# Substitutions in a minibinder against a zeta toxin domain-containing protein

The target is a zeta toxin domain-containing protein from Gammaproteobacteria.

Target sequence: MTIYFLFGKTGSGKSYIGRLLEKLNIIHIDGDKHITPRMLDCLIEDEQMTPEMIDEFVNVLIDVIKTQQEKTPKQSFVVSQAMYLDKHRLKLLNAIPELKFVMIDIAPRLRESFITSRFQNKESKISPRYANEMDKFFESPSHEIIRFENNQEADEILIEQIHEKMSALFNRVAKEELNSYVRLEFT

Starting binder: MKKLEKLYKKLFKLFKKVYGEANLFLAIFFMILFDSLEEINEEEMIKNLENAIKVVEEEEKKRKKQ

Structure prediction before any mutation:
Amino acid sequence: MTIYFLFGKTGSGKSYIGRLLEKLNIIHIDGDKHITPRMLDCLIEDEQMTPEMIDEFVNVLIDVIKTQQEKTPKQSFVVSQAMYLDKHRLKLLNAIPELKFVMIDIAPRLRESFITSRFQNKESKISPRYANEMDKFFESPSHEIIRFENNQEADEILIEQIHEKMSALFNRVAKEELNSYVRLEFT
Amino acid sequence: MKKLEKLYKKLFKLFKKVYGEANLFLAIFFMILFDSLEEINEEEMIKNLENAIKVVEEEEKKRKKQ
């Protein structure tokens, strides 16, 4: 059982990916739905959130994730949250060693398009200018990550990786079936 | 074995057709699917792929009706 934590800059598509996975019966915890009242007030008043406020929010997320683990102890699931600061990601990892962090990386032009579209359609209050200012606070991870790039070049690498993993799985299963037949033949 | 290969290829093609943003999502989906199995179980993997295809097919029908 593994818990996949999708993180990355605002507008990277991490929550959208989580919602699509949910449609395919993968449990998804959307971290944005668990923001604290203090954090909500900051969004409404257009005030910057402090690292201390986000640290409190990390405690909330730890409890939510552990509650889900207890409900489904053998089932992998996904969590999505931007989680810009390395210290907060490390706090999550220390509390929940089963976490695997998945960094959603996105080409700047594609990200700008997503942010602009959502802002113009009133699906997000985060303007393109504000999102670019937030980029300064994104800290490179000091922990292990799985990196996925949301761009066209990643499509070919991704397809090849899936094919290689599926081919290896198919070959392993076929070998095990053959070994079973050989054993039965001698009994 | 060939059934599993046909199903994941069908899912990949169908998902790209319906959502357009298939590559990253499917990589994460297959990663979770493979890591969720404690042992190789072809029947259960087939069921998971068939269910995923059904969900995407239902979304395609919904979008055609608008």
């Amino acid at each position: 059982m593994t818990i996949y934590f999708l993180f990355g800059k605002t507008g990277s598509g991490k929550s959208y990916i989580g919602r699509l996975l949910e449609k395919l019966n993968i449990i998804h915890i959307d971290g944005d739905k668990h923001i604290t009242p203090r954090m909500l007030d900051c969004l409404i008043e257009d005030e910057q959130m402090t690292p201390e406020m986000i640290d409190e929010f990390v405690n909330v997320l730890i409890d939510v994730i552990k509650t889900q683990q207890e409900k489904t102890p053998k089932q992998s699931f996904v969590v999505s949250q931007a989680m810009y600061l390395d210290k907060h990601r490390l706090k999550l990892l220390n509390a929940i060693p089963e976490l695997k962090f998945v960094m959603i990386d996105i080409a700047p032009r594609l990200r700008e398009s997503f942010i602009t579209s959502r802002f113009q359609n009133k699906e997000s209050k985060i303007s393109p200018r504000y999102a670019n200012e937030m980029d300064k606070f994104f800290e490179s991870p000091s922990h292990e990550i799985i990196r996925f790039e949301n761009n066209q070049e990643a499509d070919e690498i991704l397809i090849e990786q899936i094919h290689e993993k599926m081919s290896a799985l198919f070959n392993r299963v076929a070998k095990e079936e053959l070994n079973s037949y050989v054993r039965l033949e001698f009994t | 074995m060939k059934k599993l290969e046909k199903l994941y290829k069908k899912l990949f093609k169908l998902f790209k057709k319906v959502y357009g943003e298939a590559n990253l999502f499917l990589a994460i989906f297959f990663m979770i699917l493979f890591d969720s199995l404690e042992e190789i179980n072809e029947e259960e993997m087939i069921k998971n792929l068939e269910n995923a295809i059904k969900v995407v097919e239902e979304e395609e029908k919904k979008r055609k009706k608008q």

All structures and outcomes here are computed predictions, not measurements from an assay.

## Mutant 1: F30->V and I32->Y

In the prediction, this pair seems to hurt binding. On binder helix 2, F30 rests against target I162, and I32 against target Y4 and I26. Shrinking one and enlarging the other may spoil the fit, but the mutant cannot be placed reliably, and neither substitution can be singled out. The starting design remains the incumbent.

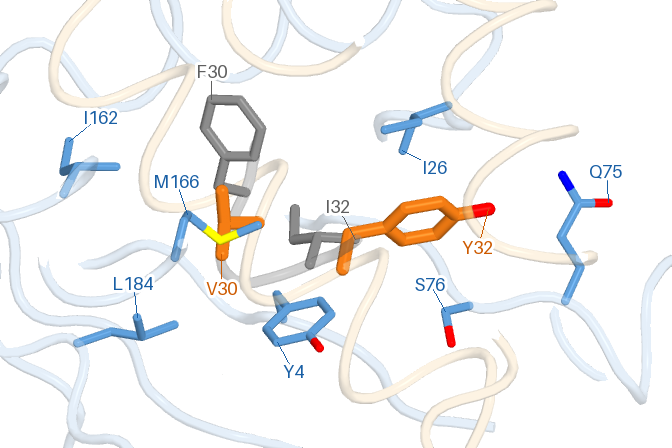
I32->Y and F30->V near target Y4, I26 and I162, with old side chains gray, new ones orange and target residues blue. Here and below, any dashes link polar atoms that lie close in one sampled model; only those that persist from model to model count as bonds in the text.

## Mutant 2: N23->L and I40->W

These substitutions are expected to leave binding about as is. On binder helix 2, position 23 trades a hydrogen bond to target D155 and contact with L158 for packing against I159. In a binder loop, W40 keeps target L169 but loses V173. The gains and losses may cancel, and the incumbent stays.

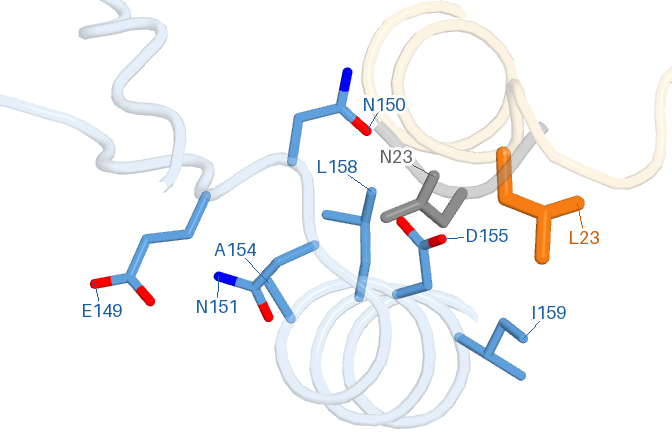
N23->L beside target D155, L158 and I159.

## Mutant 3: E42->V

At a glance, E42->V seems binding-neutral in the model. E42, on binder helix 3, lies near target E177, so valine should remove a repulsion between negative charges. No benefit appears, and the mutant's placement is too uncertain to say why. The incumbent keeps E42.

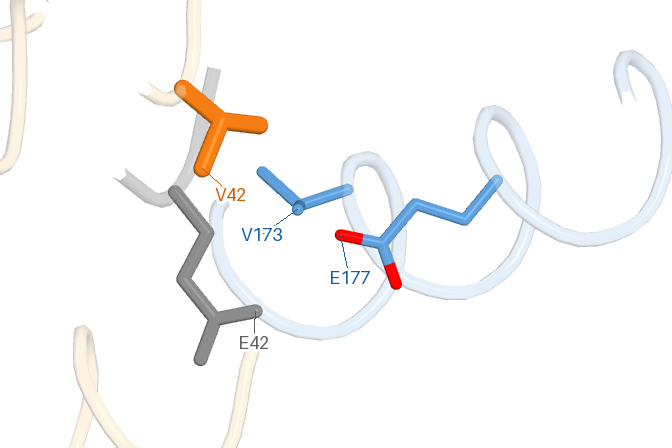
E42->V beside target V173 and E177.

## Mutant 4: F25->Y

Per the model, F25->Y probably boosts affinity by a large margin. F25, on binder helix 2, lies against target L20, L21 and L24. Y25 instead sits among target G13, I17, I106 and F114 and hydrogen bonds to the S12 backbone. Tyrosine plausibly suits this site because its ring covers nonpolar surface while its hydroxyl satisfies a loop's backbone.

Elsewhere, binder E38 gains a salt bridge to target R172, and binder M1 and E39 reach target A174 and Q75, respectively. This mutant becomes the incumbent.

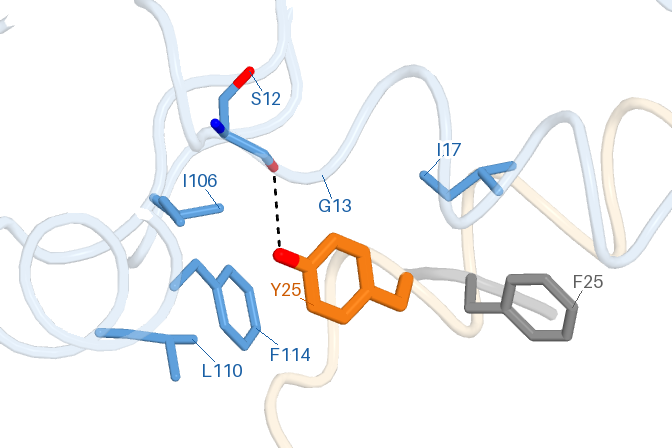
F25->Y among target S12, G13, I17, I106 and F114, with the old binder laid onto the new pose.

## Mutant 5: E39->V and M45->I

Modeling suggests that this pair greatly loosens binding relative to the incumbent. E39, on binder helix 2, hydrogen bonds to both the backbone and side chain of target S76, which valine's side chain cannot do. M45, on helix 3, touches target L169 and V173, and isoleucine has less reach. Either could matter, but there is no dependable mutant structure to check. Both are dropped.

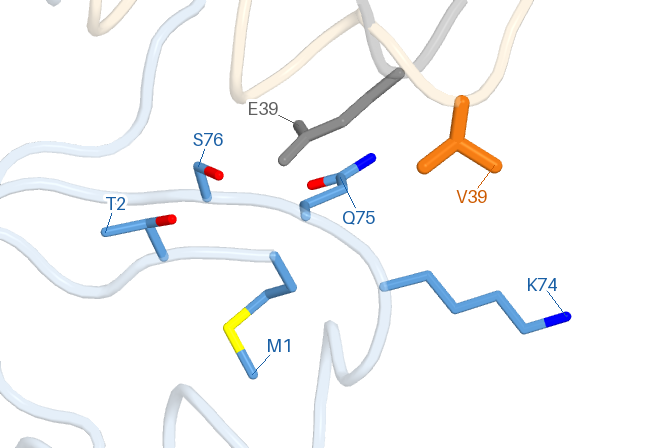
E39->V near target Q75 and S76, with the mutant laid onto the earlier design's pose.

## Mutant 6: F30->L

The computed verdict is that F30->L seems to hurt binding. F30, on binder helix 2, only grazes target I162 and M166, while L30 settles against I159 and I162, so local contacts do not explain the result. The cost may lie farther away: binder Y25 loses target I106, and binder E38 loses its salt bridge to target R172. F30 stays.

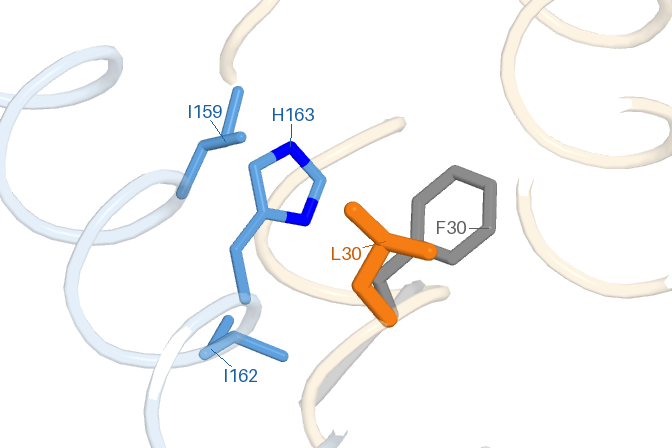
F30->L beside target I159, I162 and H163.

## Mutant 7: Y19->F and Y25->F

Removing these two hydroxyls is expected to weaken binding. F19, on binder helix 1, still touches target Y16 and L20. Binder F25 stays near target G13, I17 and F114 but cannot hydrogen bond to S12. That bond is a likely cause, although there are two substitutions and binder D35 also swaps its bond to target Y4 for one to S76. The incumbent keeps both tyrosines.

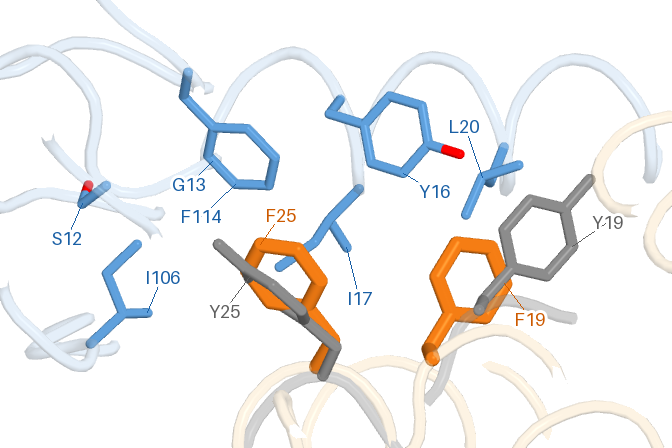
Y25->F and Y19->F near target S12, Y16, I17 and L20.

## Mutant 8: S36->V and N48->M

On a quick read of the prediction, this pair seems to help binding. Position 36, on binder helix 2, touches target I26 before and after, but valine offers a nonpolar partner. On helix 3, N48 has no stable target contact, whereas M48 brushes target L24 and I26. Better coverage of this hydrophobic patch may explain the gain. Both substitutions enter the incumbent.

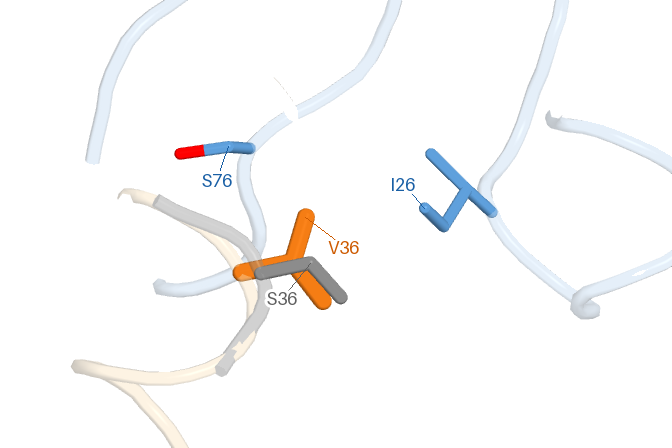
S36->V beside target I26 and S76.

## Mutant 9: E38->K and A52->V

According to the model, these substitutions probably lower affinity sharply. The charge reversal on binder helix 2 removes the salt bridge to target R172, leaving K38 against target L169. On helix 3, V52 meets target L24 as alanine does, but with more bulk. Binder Y25 also loses its bond to target S12. Charge and crowding could both contribute, and neither substitution is kept.

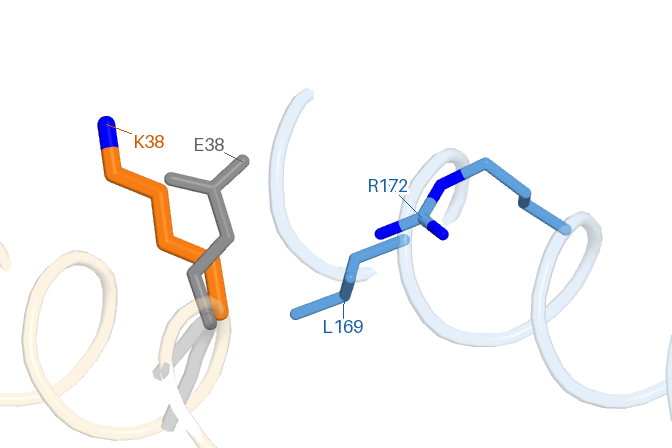
E38->K beside target L169 and R172.

## Mutant 10: E21->R and M48->R

The modeled complex suggests that these arginines make little difference to binding. In a binder loop, E21 has no steady partner, and R21 only skims target Y16 and F114. Binder R48 exchanges light nonpolar contact for a hydrogen bond to the backbone of target L24, perhaps an even trade. The incumbent stands.

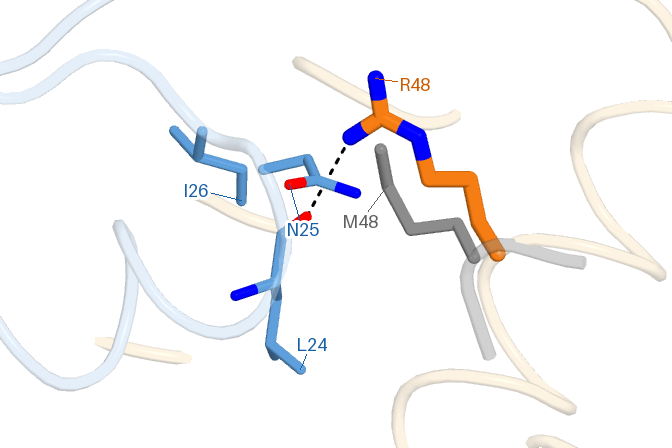
M48->R beside target L24, N25 and I26.

## Mutant 11: Y25->F and M48->R

As computed, this combination seems to hurt binding. Binder F25 nestles among target G13, I17, I106 and F114 without the S12 bond, while binder R48 bonds to the backbone of target L24 and N25. Since M48->R is tolerated in mutant 10, the missing hydroxyl is the likelier cause, consistent with mutant 7. Neither substitution carries forward.

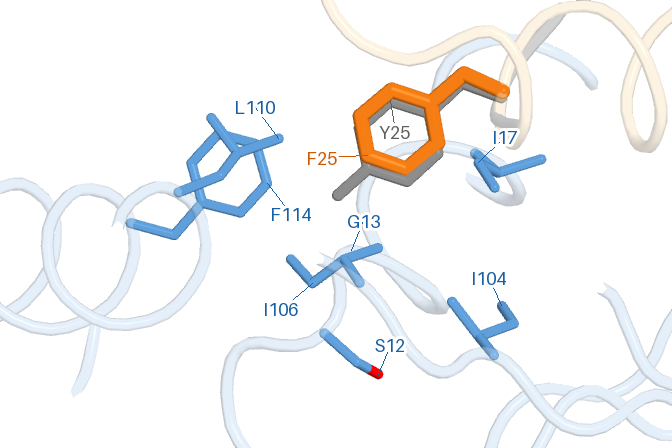
Y25->F among target S12, G13, I17, I106 and F114.

## Mutant 12: Y25->N and F34->D

Making these two helix 2 positions small and polar is expected to weaken binding. Binder N25 loses the bond to target S12 and hardly reaches Y16 and I17. Binder F34 spans target K165, M166 and L169, whereas D34 retains only M166. New salt bridges from binder D35 and E38 to target K165 apparently cannot make up the losses. The incumbent is unchanged.

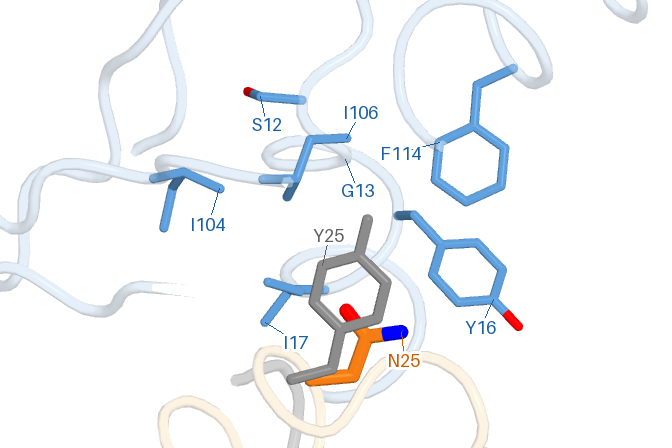
Y25->N near target S12, Y16 and I17.

## Mutant 13: Y8->F and A52->L

In short, this pair seems to hurt predicted binding badly. Y8, on binder helix 1, hydrogen bonds to target H163 and lies against M166 and F170. F8 keeps the latter two and adds L169, but loses H163. Binder L52 still meets target L24 and may crowd it. The two effects cannot be separated, and both substitutions are dropped.

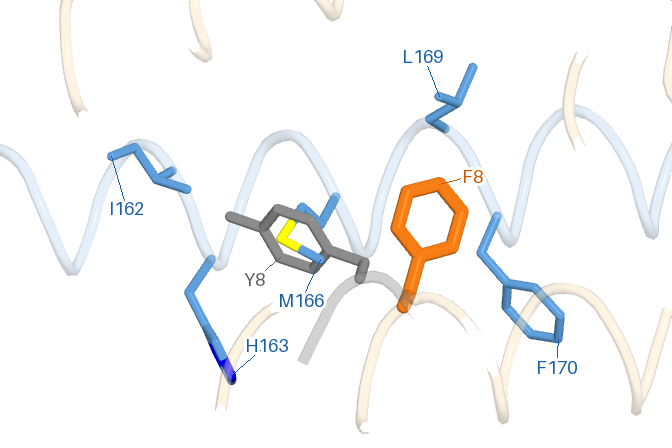
Y8->F beside target H163, M166, L169 and F170.

## Mutant 14: Y8->L and F29->W

Per the model, these substitutions probably lower affinity a great deal. Binder L8 retains target M166 but loses H163 and F170. On helix 2, W29 touches the same target leucines as F29 (L20, L21 and L24), though its larger ring may shift the helix. As in mutant 13, binder L26 and L33 lose target I159 and M166, respectively. The incumbent stays.

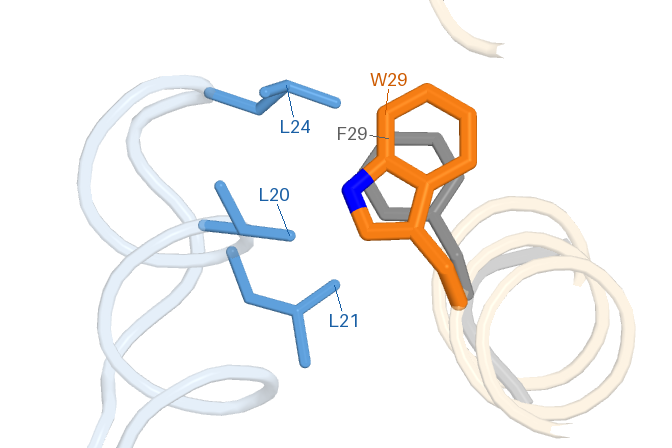
F29->W against target L20, L21 and L24.

## Mutant 15: F12->Q

The modeled complex suggests that F12->Q leaves binding much like the incumbent's. F12, on binder helix 1, contacts target I159 and H163. Q12 gives up I159 but hydrogen bonds to H163, which plausibly offsets the lost nonpolar contact. F12 is retained.

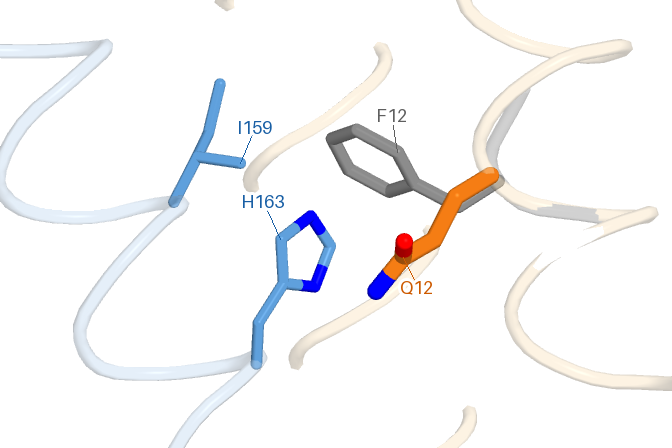
F12->Q beside target I159 and H163.

## Mutant 16: E5->L and M31->L

In the prediction, this pair seems not to matter for binding. On binder helix 1, E5 grazes target S167 and F170, while L5 rests against F170. On helix 2, L31 keeps methionine's contacts with target Y4 and I146 but loses F148. A small gain may balance a small loss, and neither substitution is adopted.

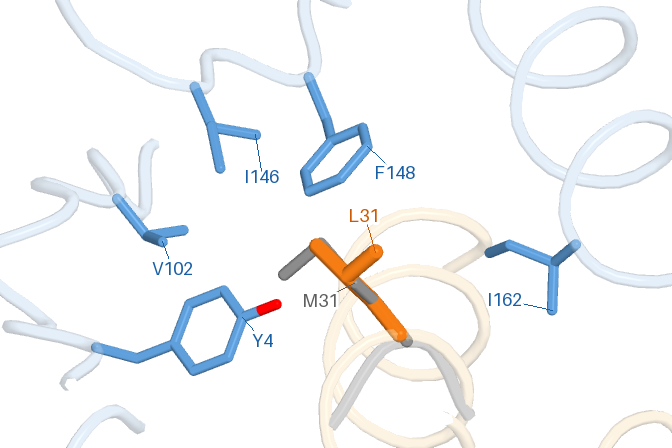
M31->L near target Y4, I146 and F148.

## Mutant 17: L24->S and F34->L

On a quick look, these helix 2 substitutions seem to help modeled binding. Binder S24 keeps target F148 but loses I106. Binder L34 keeps target K165 and M166 but loses L169, which binder E38 now touches. The contacts do not clearly explain the gain, though smaller side chains might let the helix seat more easily. Both enter the incumbent.

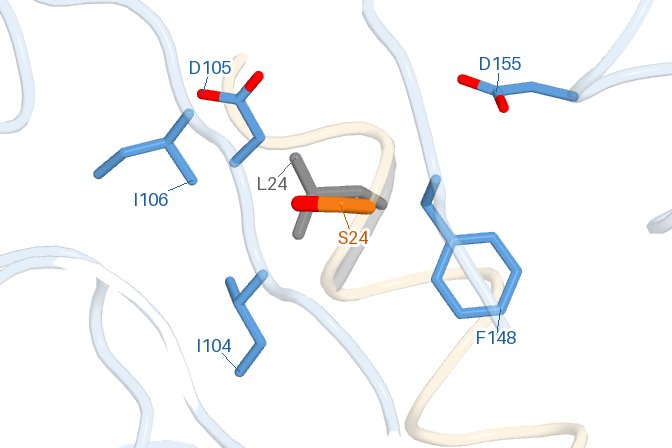
L24->S near target I106, F148 and D155.

## What the target wants from a binder

The best design is mutant 17, which carries L24->S, F25->Y, F34->L, S36->V and N48->M. It is predicted to bind far better than the start, with a confidently modeled interface.

Final binder: MKKLEKLYKKLFKLFKKVYGEANSYLAIFFMILLDVLEEINEEEMIKMLENAIKVVEEEEKKRKKQ

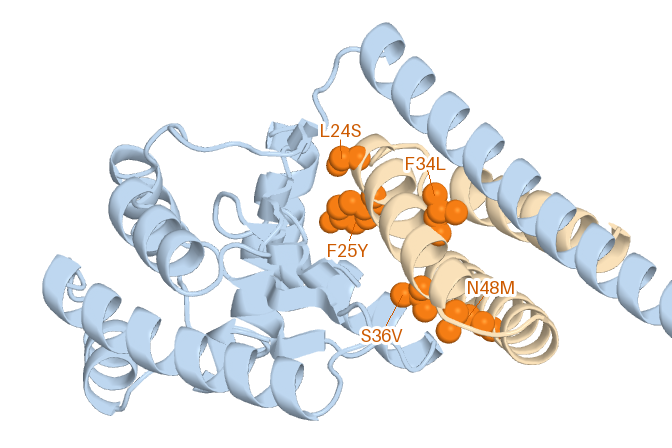
The final complex, with the target pale blue, the binder pale orange and side chains that differ from the start as orange spheres.

The predictions favor a largely hydrophobic helix 2 with well-placed polar anchors. Binder I28, F29, M31 and I32 cover a surface that includes target Y4, I17, L21 and F148. The clearest preference is tyrosine at binder position 25, where it reaches the backbone of target S12. Every mutant that replaces it fares worse.

Paired substitutions give less certain support for keeping binder Y8 against target H163, acidic E38 against target R172, and E39 against target S76. With the same caveat, the predictions favor nonpolar V36 and M48 in the binder, and the smaller S24 together with L34. Binder positions 5, 12, 21, 23, 31, 40 and 42 tolerate the substitutions tried, without evident benefit.

The predictions argue against shrinking binder F30. Enlarging A52 or F29, putting aspartate at 34 and putting isoleucine at 45 also look risky, although each is seen only alongside the loss of a polar anchor.